A glycine wedged between a glutamate and a proline marked the centre of this site, a patch of loops on a dioxygenase from a Chloroflexota bacterium. Having no side chain, it left its backbone open to the binder, a 115-residue nanobody. All structures and effects on binding described here came from computation, not experiment.

The target sequence: MIRLLLAGYLVAAMTGCAGTGTSAAVPRASSPLPATSPSTQASTPAPIACSKVATPGVTEGPYFKAGSPAASTLTGPGVAGTSLLVTGHVLNLNCAPIVGALLDFWQADGNGQYDNNGYRLRGHQFTDSQGAYRLETVIPGEYPGRTQHIHVKVQAPGGPVLTTQLFFPGSPRNSQDSIFNGALLMQVSSGASTSANYDFILSSE

The starting nanobody: EVQLVESGGGLVQAGESLRLSCAASGSISSMEEAGWYRQPPGKQREGVAAIYRDDATEYAESVKGRFAISKANAKNTVYLQMNSLRPEDTAVYYCKVERGLVAYWGQGTQVTVSS

Co-folded model of the target and the binder:
């Protein structure tokens, strides 16, 4: 099912006037939002509008393993780290969803350790009819030479493979990791649980 | 386009050392990553070591402390020093280079470690 844009719906908003010099007036003073928003106000939601710029690739590294299980939930017994939900879409350059795109994820656990003997924290999935994906995982730890990251291969049906990595805003090693690319920063929200968002934009179909 | 040729493989006894070389036929002055992979008999190819543009390195857990990757940019050559070899290290070893994020692979060199 194609996504529908709700153009012209918010007609009666006439809200822009909220800034009527209520200076100091508690109205904006943190009171309105805390009651309605679930304490994720520290989040800095990046624009969710499609940039129409292809997602850049980065190096694969030595830890990729072929043959990952079909799994969107990578957490489980013996997996160290704080829970993380990553969501997003795979889109083409026209911002249309790509259905059935492959995403193949791999990452270190919360201690910066990869499972090279098995498949913990490795799994693949395909985007749904709306081009959406959902990854339940853990926040990866740093390890020597690397800032926090999640590896992924993304491929539209019949298209070339994009190999890239997703990064976390605010990680202190971001500026020291030569692989880091700011275009690969996820939008991260911290609340009762940590969630992140990233939309992949592929230059093919 | 980069062509890679591995050399330095052979038959050795457990506990001995080998040094593998990977010579690039063209310029690799701005490669993002070079690495070594191996394919043991009857198994999938697996990553062994990587070295990045800034000389940072990563190693598979099974080889940490025994193997060392390095490169000589002036010679367009990547090396793998393999010490304290074990029978489990027996494999065909492949060099990989990423330039412009395109992967190039060598044809492989056999390493056999007898007990």
């Amino acid at each position: 099912m194609i996504r529908l844009l709700l153009a012209g719906y918010l007609v009666a908003a006439m809200t822009g006037c909220a800034g009527t010099g209520t200076s100091a007036a508690v109205p904006r003073a943190s009171s309105p939002l805390p009651a309605t928003s679930p304490s994720t106000q520290a989040s800095t939601p990046a624009p969710i509008a499609c940039s129409k710029v292809a997602t850049p690739g980065v190096t694969e590294g030595p830890y990729f393993k072929a043959g990952s299980p079909a799994a969107s939930t990578l957490t489980g017994p013996g997996v160290a780290g704080t829970s993380l939900l990553v969501t997003g879409h795979v889109l083409n350059l026209n911002c249309a969803p790509i259905v059935g795109a492959l995403l193949d994820f791999w990452q270190a656990d919360g201690n910066g350790q990869y499972d090279n003997n098995g498949y913990r924290l490795r799994g693949h999935q395909f985007t749904d009819s709306q081009g959406a994906y959902r990854l339940e995982t853990v926040i990866p730890g740093e390890y020597p030479g690397r800032t926090q990251h999640i590896h992924v291969k993304v491929q539209a049906p019949g298209g070339p493979v994009l190999t890239t990595q997703l990064f976390f805003p605010g990680s202190p090693r971001n500026s020291q990791d030569s692989i880091f690319n700011g275009a690969l920063l996820m939008q991260v929200s911290s609340g009762a649980s940590t969630s992140a968002n990233y939309d992949f934009i592929l230059s093919s179909e | 386009e980069v062509q890679l040729v591995e050399s330095g493989g052979g038959l050795v006894q457990a506990g001995e050392s080998l040094r593998l070389s990977c010579a690039a036929s063209g310029s690799i002055s701005s490669m993002e990553e070079a690495g070594w992979y191996r394919q043991p008999p009857g198994k999938q190819r697996e990553g062994v070591a990587a070295i990045y543009r800034d000389d940072a390195t990563e190693y598979a857990e099974s080889v940490k402390g025994r193997f060392a990757i390095s490169k000589a940019n002036a010679k367009n050559t990547v090396y793998l020093q393999m010490n304290s070899l074990r029978p489990e290290d027996t494999a065909v070893y492949y060099c990989k280079v990423e330039r412009g994020l395109v992967a190039y692979w060598g044809q492989g060199t056999q390493v056999t470690v007898s007990s």

Numbering ran sequentially along each chain, without an antibody scheme. Each candidate was compared with the template, the best design up to that point, initially the starting nanobody.

The first candidate was E33->L + E98->N. The binder's E33, in CDR1, lay against target T59 and G61 and hydrogen-bonded to the G61 backbone, while E98, in CDR3, touched the same threonine and bonded to the backbone of target E60. Predicted binding worsened sharply, and no reliable pose emerged. Leucine cannot make a side-chain hydrogen bond and asparagine has a shorter reach, so both backbone bonds may have been lost.

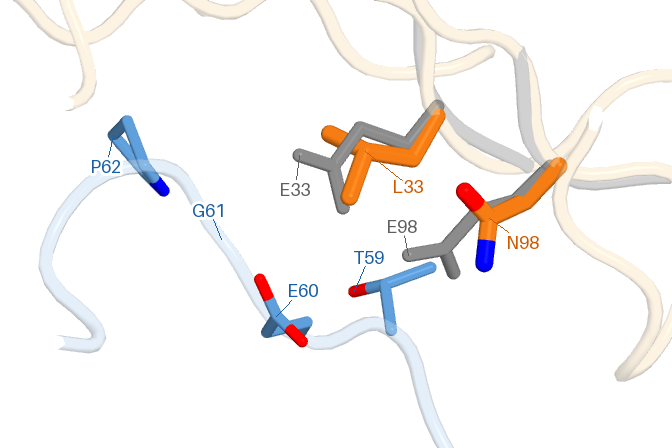
E33->L + E98->N on the template's pose near target T59, E60, G61 and P62, with old side chains gray, new ones orange and target residues blue. The close-ups each come from a single predicted structure, whose polar contacts are dashed; only those that persist from model to model count as bonds in the text.

E33->Y + A103->S replaced the same CDR1 glutamate, along with a CDR3 alanine that had no steady contact. Modelled binding was greatly reduced, and the binder could not be placed with confidence. The ring probably could not reproduce the bond to target G61, though the serine's part was unknown.

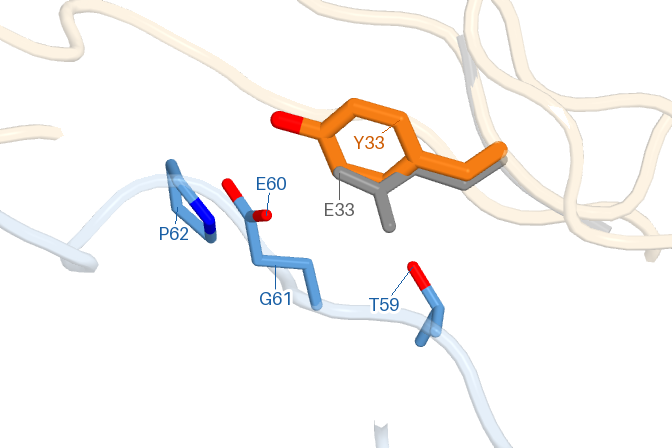
E33->Y beside target T59, E60, G61 and P62.

E33->F + L101->G paired an aromatic at position 33 with removal of the CDR3 leucine that covered target G57, V58 and T59. One would expect this variant to bind far more weakly than the template. Its pose was unresolved, perhaps because it gave up a hydrogen bond and a nonpolar contact together.

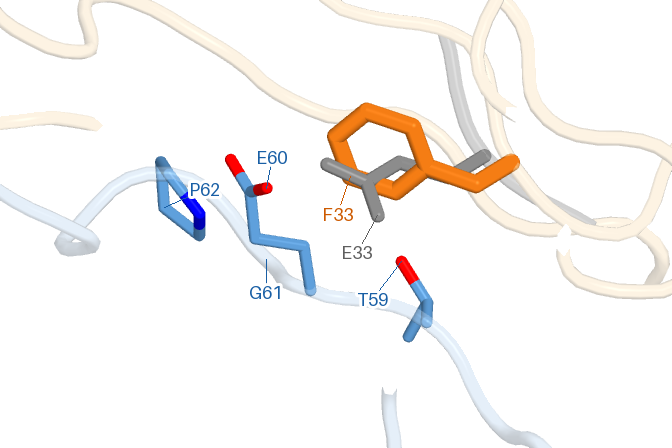
E33->F near target T59, E60, G61 and P62.

D54->G + E98->H changed the CDR2 aspartate that bonded to target S178 and the glutamate that bonded to the target's E60 backbone. The complex was predicted to form much less readily, with no dependable geometry. Glycine left no side chain for the serine, and histidine may have fitted the backbone poorly.

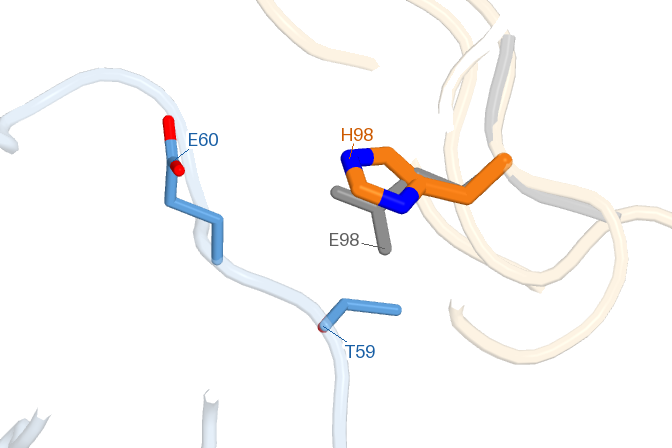
E98->H on the template's pose, with target T59 and E60.

E33->F + G100->R exchanged the glutamate over target T59 and G61, plus a CDR3 glycine without steady contacts. This was a predicted affinity-enhancing change, and it became the template. F33 rested on target G61 and P62, and the binder's E98 gained a hydrogen bond to target T59, although its E32 and L101 lost touch with that threonine. R100 made no steady contact. Since F33 had fared badly alongside G101, its partner evidently mattered. Keeping the leucine or adding the arginine could have made the difference.

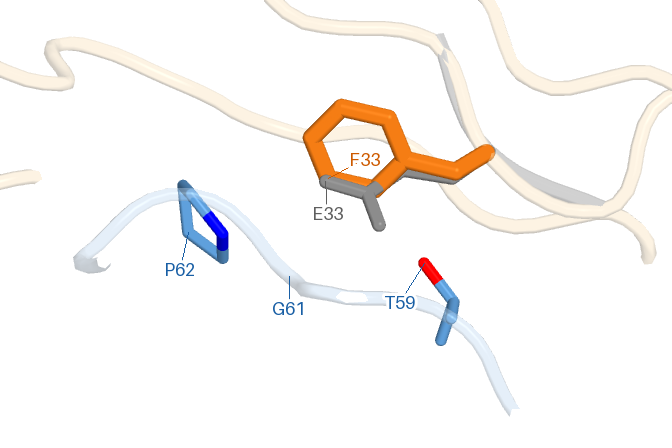
E33->F near target T59, G61 and P62, with the earlier binder laid onto the variant's pose.

F33->R + E98->N replaced the ring on target G61 and P62 and the glutamate now bonded to both target T59 and E60. With this pair, computed affinity fell steeply and no trustworthy pose remained. A flexible cation was probably a poor stand-in for the ring, and asparagine may have been too short to keep both bonds.

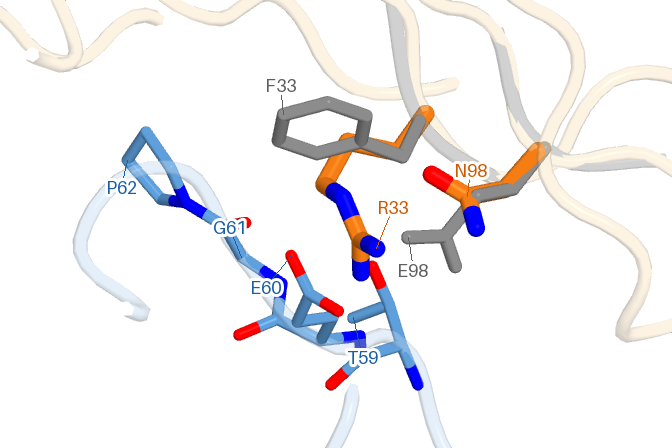
F33->R + E98->N on the template's pose, beside target T59, E60, G61 and P62.

F33->E + Y59->T returned glutamate to the position over target G61 and P62, and shortened a CDR2 tyrosine whose backbone bonded to target Y63. Predicted binding improved, and this candidate took over as the template, still carrying R100. E33 hydrogen-bonded to both target T59 and the G61 backbone, and L101 regained target T59. The binder's new threonine kept the backbone bond to Y63. Polar anchoring plausibly outweighed the ring's packing, but neither substitution was tested alone.

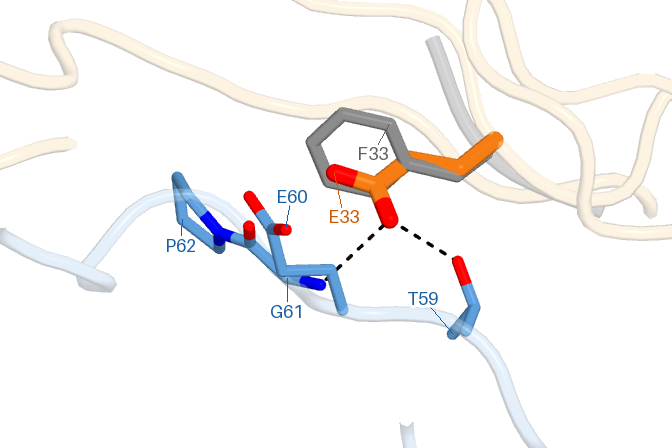
F33->E with target T59, E60, G61 and P62.

E33->Y + T59->Y replaced that doubly bonded glutamate and restored tyrosine at the binder position facing target Y63. Binding in the model dropped considerably. The pose shifted, Y33 lay on target G61 and P62 without hydrogen bonds, and L101 slipped off target T59. The backbone bond to Y63 survived, which pointed tentatively to position 33 as the cause.

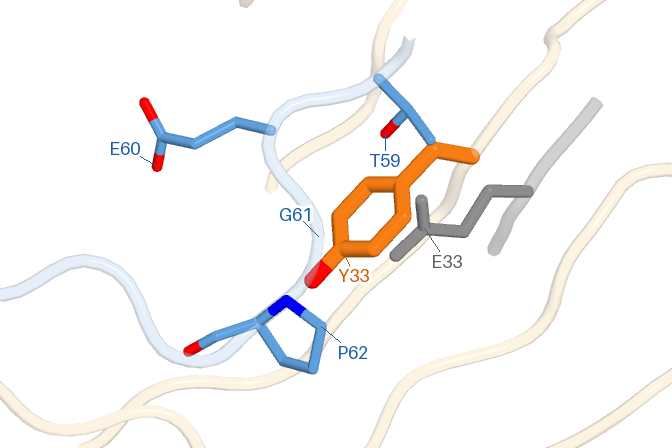
E33->Y next to target T59, E60, G61 and P62.

E58->H + E98->Q altered the CDR2 glutamate that touched target P62, Y63 and Y143 and bonded to Y143, and neutralized the one bonded to target T59 and E60. Much looser binding was expected of this variant. In a shifted pose, H58 touched both tyrosines but bonded to Y63 instead, and Q98 kept only its packing on target T59. The binder's D54 lost its bond to target S178, and L101 left target T59. New contacts from binder Y52 to target R146 and from the binder's A60 backbone to target Y63 apparently did not compensate. Glutamine is about as long as glutamate, so its missing bonds suggested that the carboxylate itself mattered.

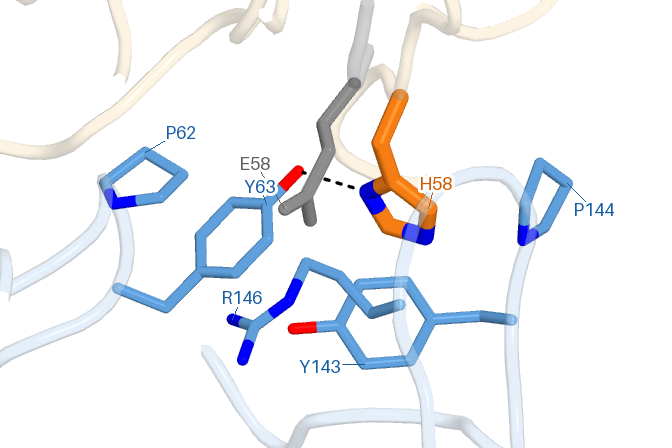
E58->H among target P62, Y63, Y143, P144 and R146.

E58->I + L101->F removed the glutamate bonded to target Y143 and enlarged the leucine on target G57, V58 and T59. The pair was predicted to associate far less readily, and its placement was uncertain. Isoleucine could not bond to the tyrosine hydroxyl, and a rigid ring may not have followed the loop as leucine did.

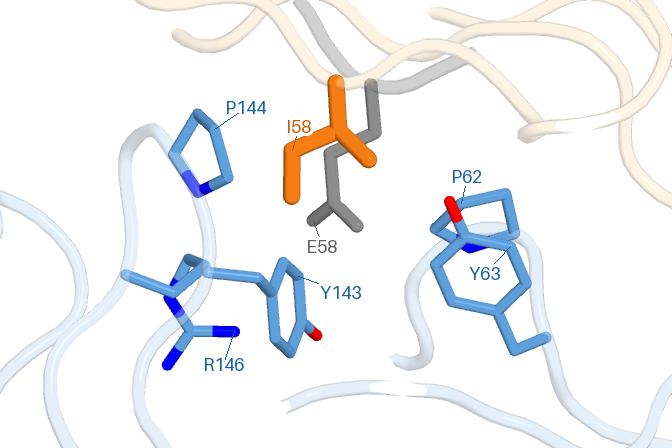
E58->I among target P62, Y63, Y143, P144 and R146.

A50->M + T59->I enlarged the CDR2 alanine against target P62 and changed the threonine whose backbone held target Y63. The computed effect was a large loss of affinity, without a settled pose. Methionine may have crowded the proline, whereas isoleucine could in principle have kept a backbone bond.

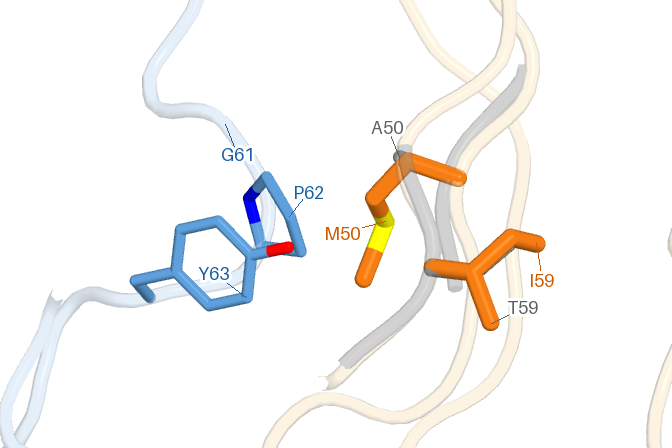
A50->M + T59->I on the template's pose, near target G61, P62 and Y63.

E33->K + E58->F replaced the glutamates bonded to target T59 and G61 and to target Y143. Predicted affinity fell a long way, and no convincing complex formed. Neither new side chain could take over as a hydrogen-bond acceptor.

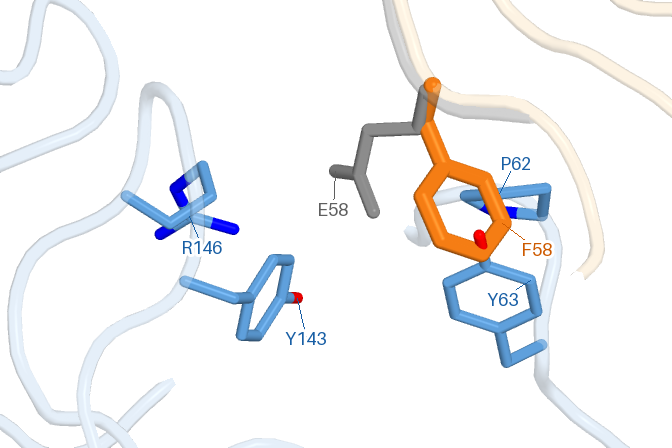
E58->F on the template's pose, with target P62, Y63, Y143 and R146.

E33->D + T59->P shortened the acid at target T59 and G61, and put proline where the binder's backbone met target Y63. Modelled binding became much worse, leaving the pose undefined. Aspartate may have fallen short of its partners, and proline, lacking an amide hydrogen, may have disturbed the strand.

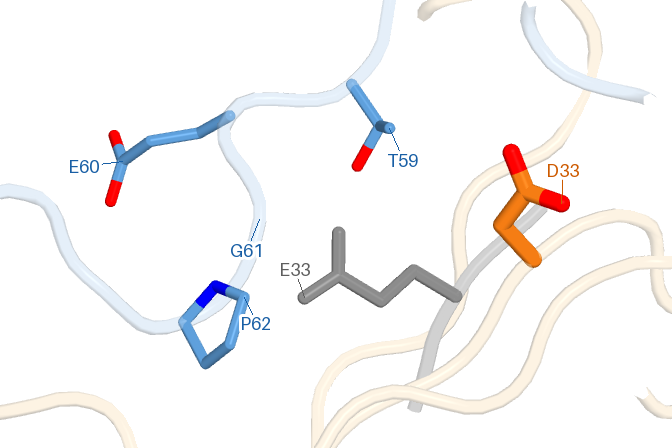
E33->D near target T59, E60, G61 and P62.

E33->H + E98->R changed both glutamates that gripped the target's T59 to G61 stretch. Computed binding was heavily reduced, with no credible pose. Exposed backbone amides and a threonine hydroxyl suit carboxylates, and these replacements probably could not rebuild that network.

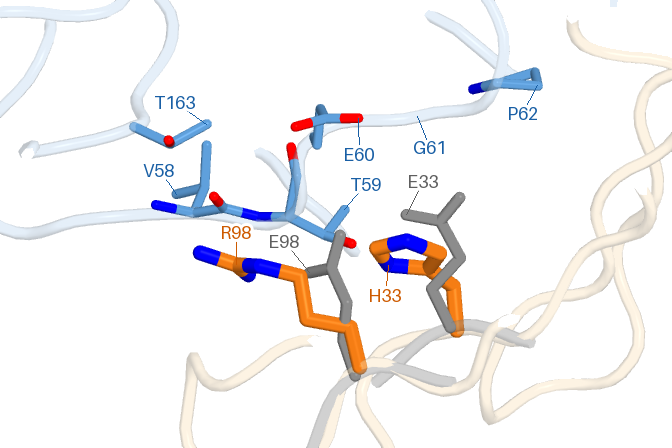
E33->H + E98->R on the template's pose, with target V58, T59, E60, G61, P62 and T163.

E33->D + T59->L again shortened the acid over target G61, this time with leucine opposite target Y63. One would expect a far weaker binder, and its position could not be established. A second loss with aspartate, now without proline, hinted that charge alone was insufficient at position 33.

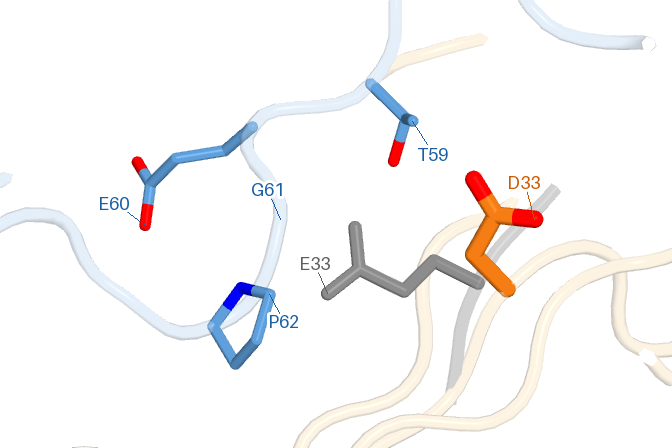
E33->D on the template's pose, near target T59, E60, G61 and P62.

T59->S + L101->R trimmed the threonine facing target Y63 and put a charge in place of the leucine on target G57, V58 and T59. Association was predicted to be much poorer, and no firm pose was found. Serine was the milder substitution, making arginine on a largely nonpolar patch the likelier cause.

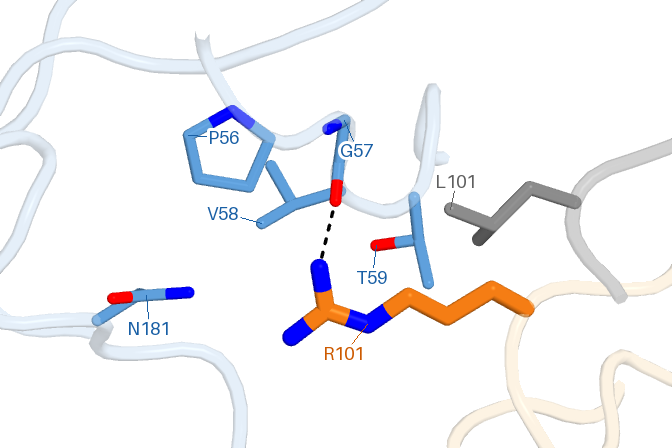
L101->R beside target P56, G57, V58, T59 and N181.

Y52->W + A103->V enlarged the CDR2 tyrosine resting on target T59 and I179, and the alanine that only grazed target I2. This was a strongly affinity-reducing change in the model, which gave no secure placement. The indole may have been too bulky, though valine could also have contributed.

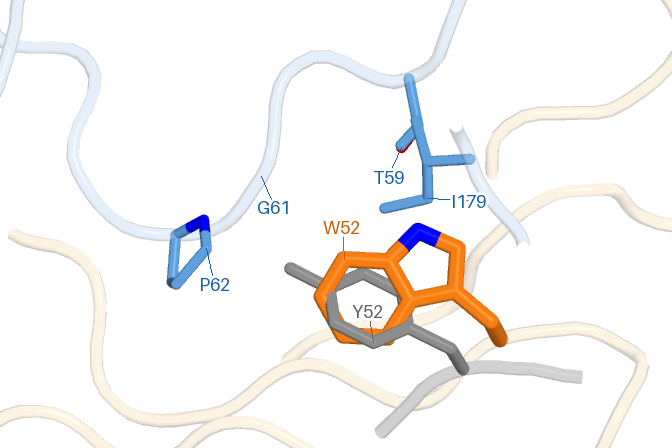
Y52->W near target T59, G61, P62 and I179.

E32->L + E33->T replaced a CDR1 glutamate that just brushed target T59 and its neighbour bonded to target T59 and G61. Expected affinity dropped markedly, and the pose was again indeterminate. Threonine was probably too short to make both bonds.

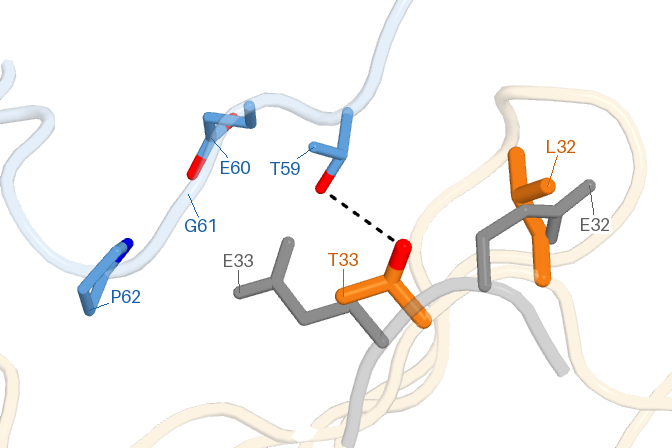
E32->L + E33->T beside target T59, E60, G61 and P62.

The best design overall came from the F33->E + Y59->T candidate and differed from the start only by Y59->T + G100->R. It had a confidently modelled interface and was predicted to bind far better than the starting nanobody. Neither new side chain made a steady target contact, so the contacts did not directly explain the gain.

Its sequence: EVQLVESGGGLVQAGESLRLSCAASGSISSMEEAGWYRQPPGKQREGVAAIYRDDATETAESVKGRFAISKANAKNTVYLQMNSLRPEDTAVYYCKVERRLVAYWGQGTQVTVSS

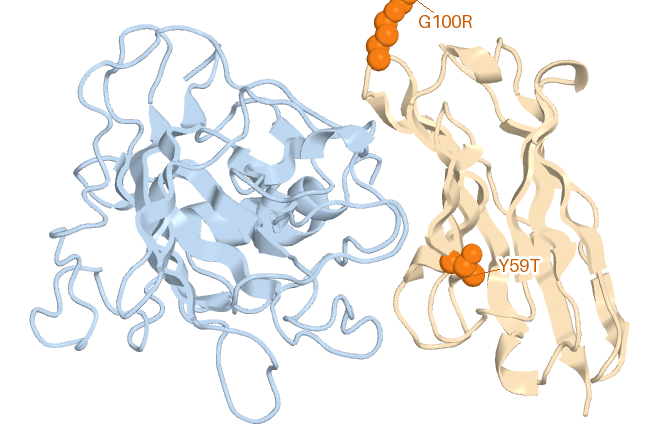
The whole final complex, with the target pale blue, the binder pale orange and the side chains that differ from the start as orange spheres.

Taken together, the predictions favored a binder that met the target's T59 to P62 loop with polar groups of the right length. Glutamates at binder positions 33 and 98 bonded to target T59 and to the backbones of G61 and E60, respectively. Binder Y37 added a bond to the G61 backbone, and K96 formed a salt bridge with target E60, though neither was varied. Around that core, the models favored leucine at 101 over target G57 to T59, small alanine at 50 against P62, and tyrosine at 52 on I179. Binder E58, D54 and Q44 supplied hydrogen bonds to target Y143, S178 and Y119, respectively, while T59 and R100 of the binder were worth keeping together.

The predictions argued against shortening, neutralizing or reversing the acids at 33 and 98, with phenylalanine at 33 tolerated in only one setting. They also disfavored replacing E58, adding bulk at 50 or 52, and putting glycine, phenylalanine or arginine at 101. Because every substitution came with a partner, each of these preferences remained an inference.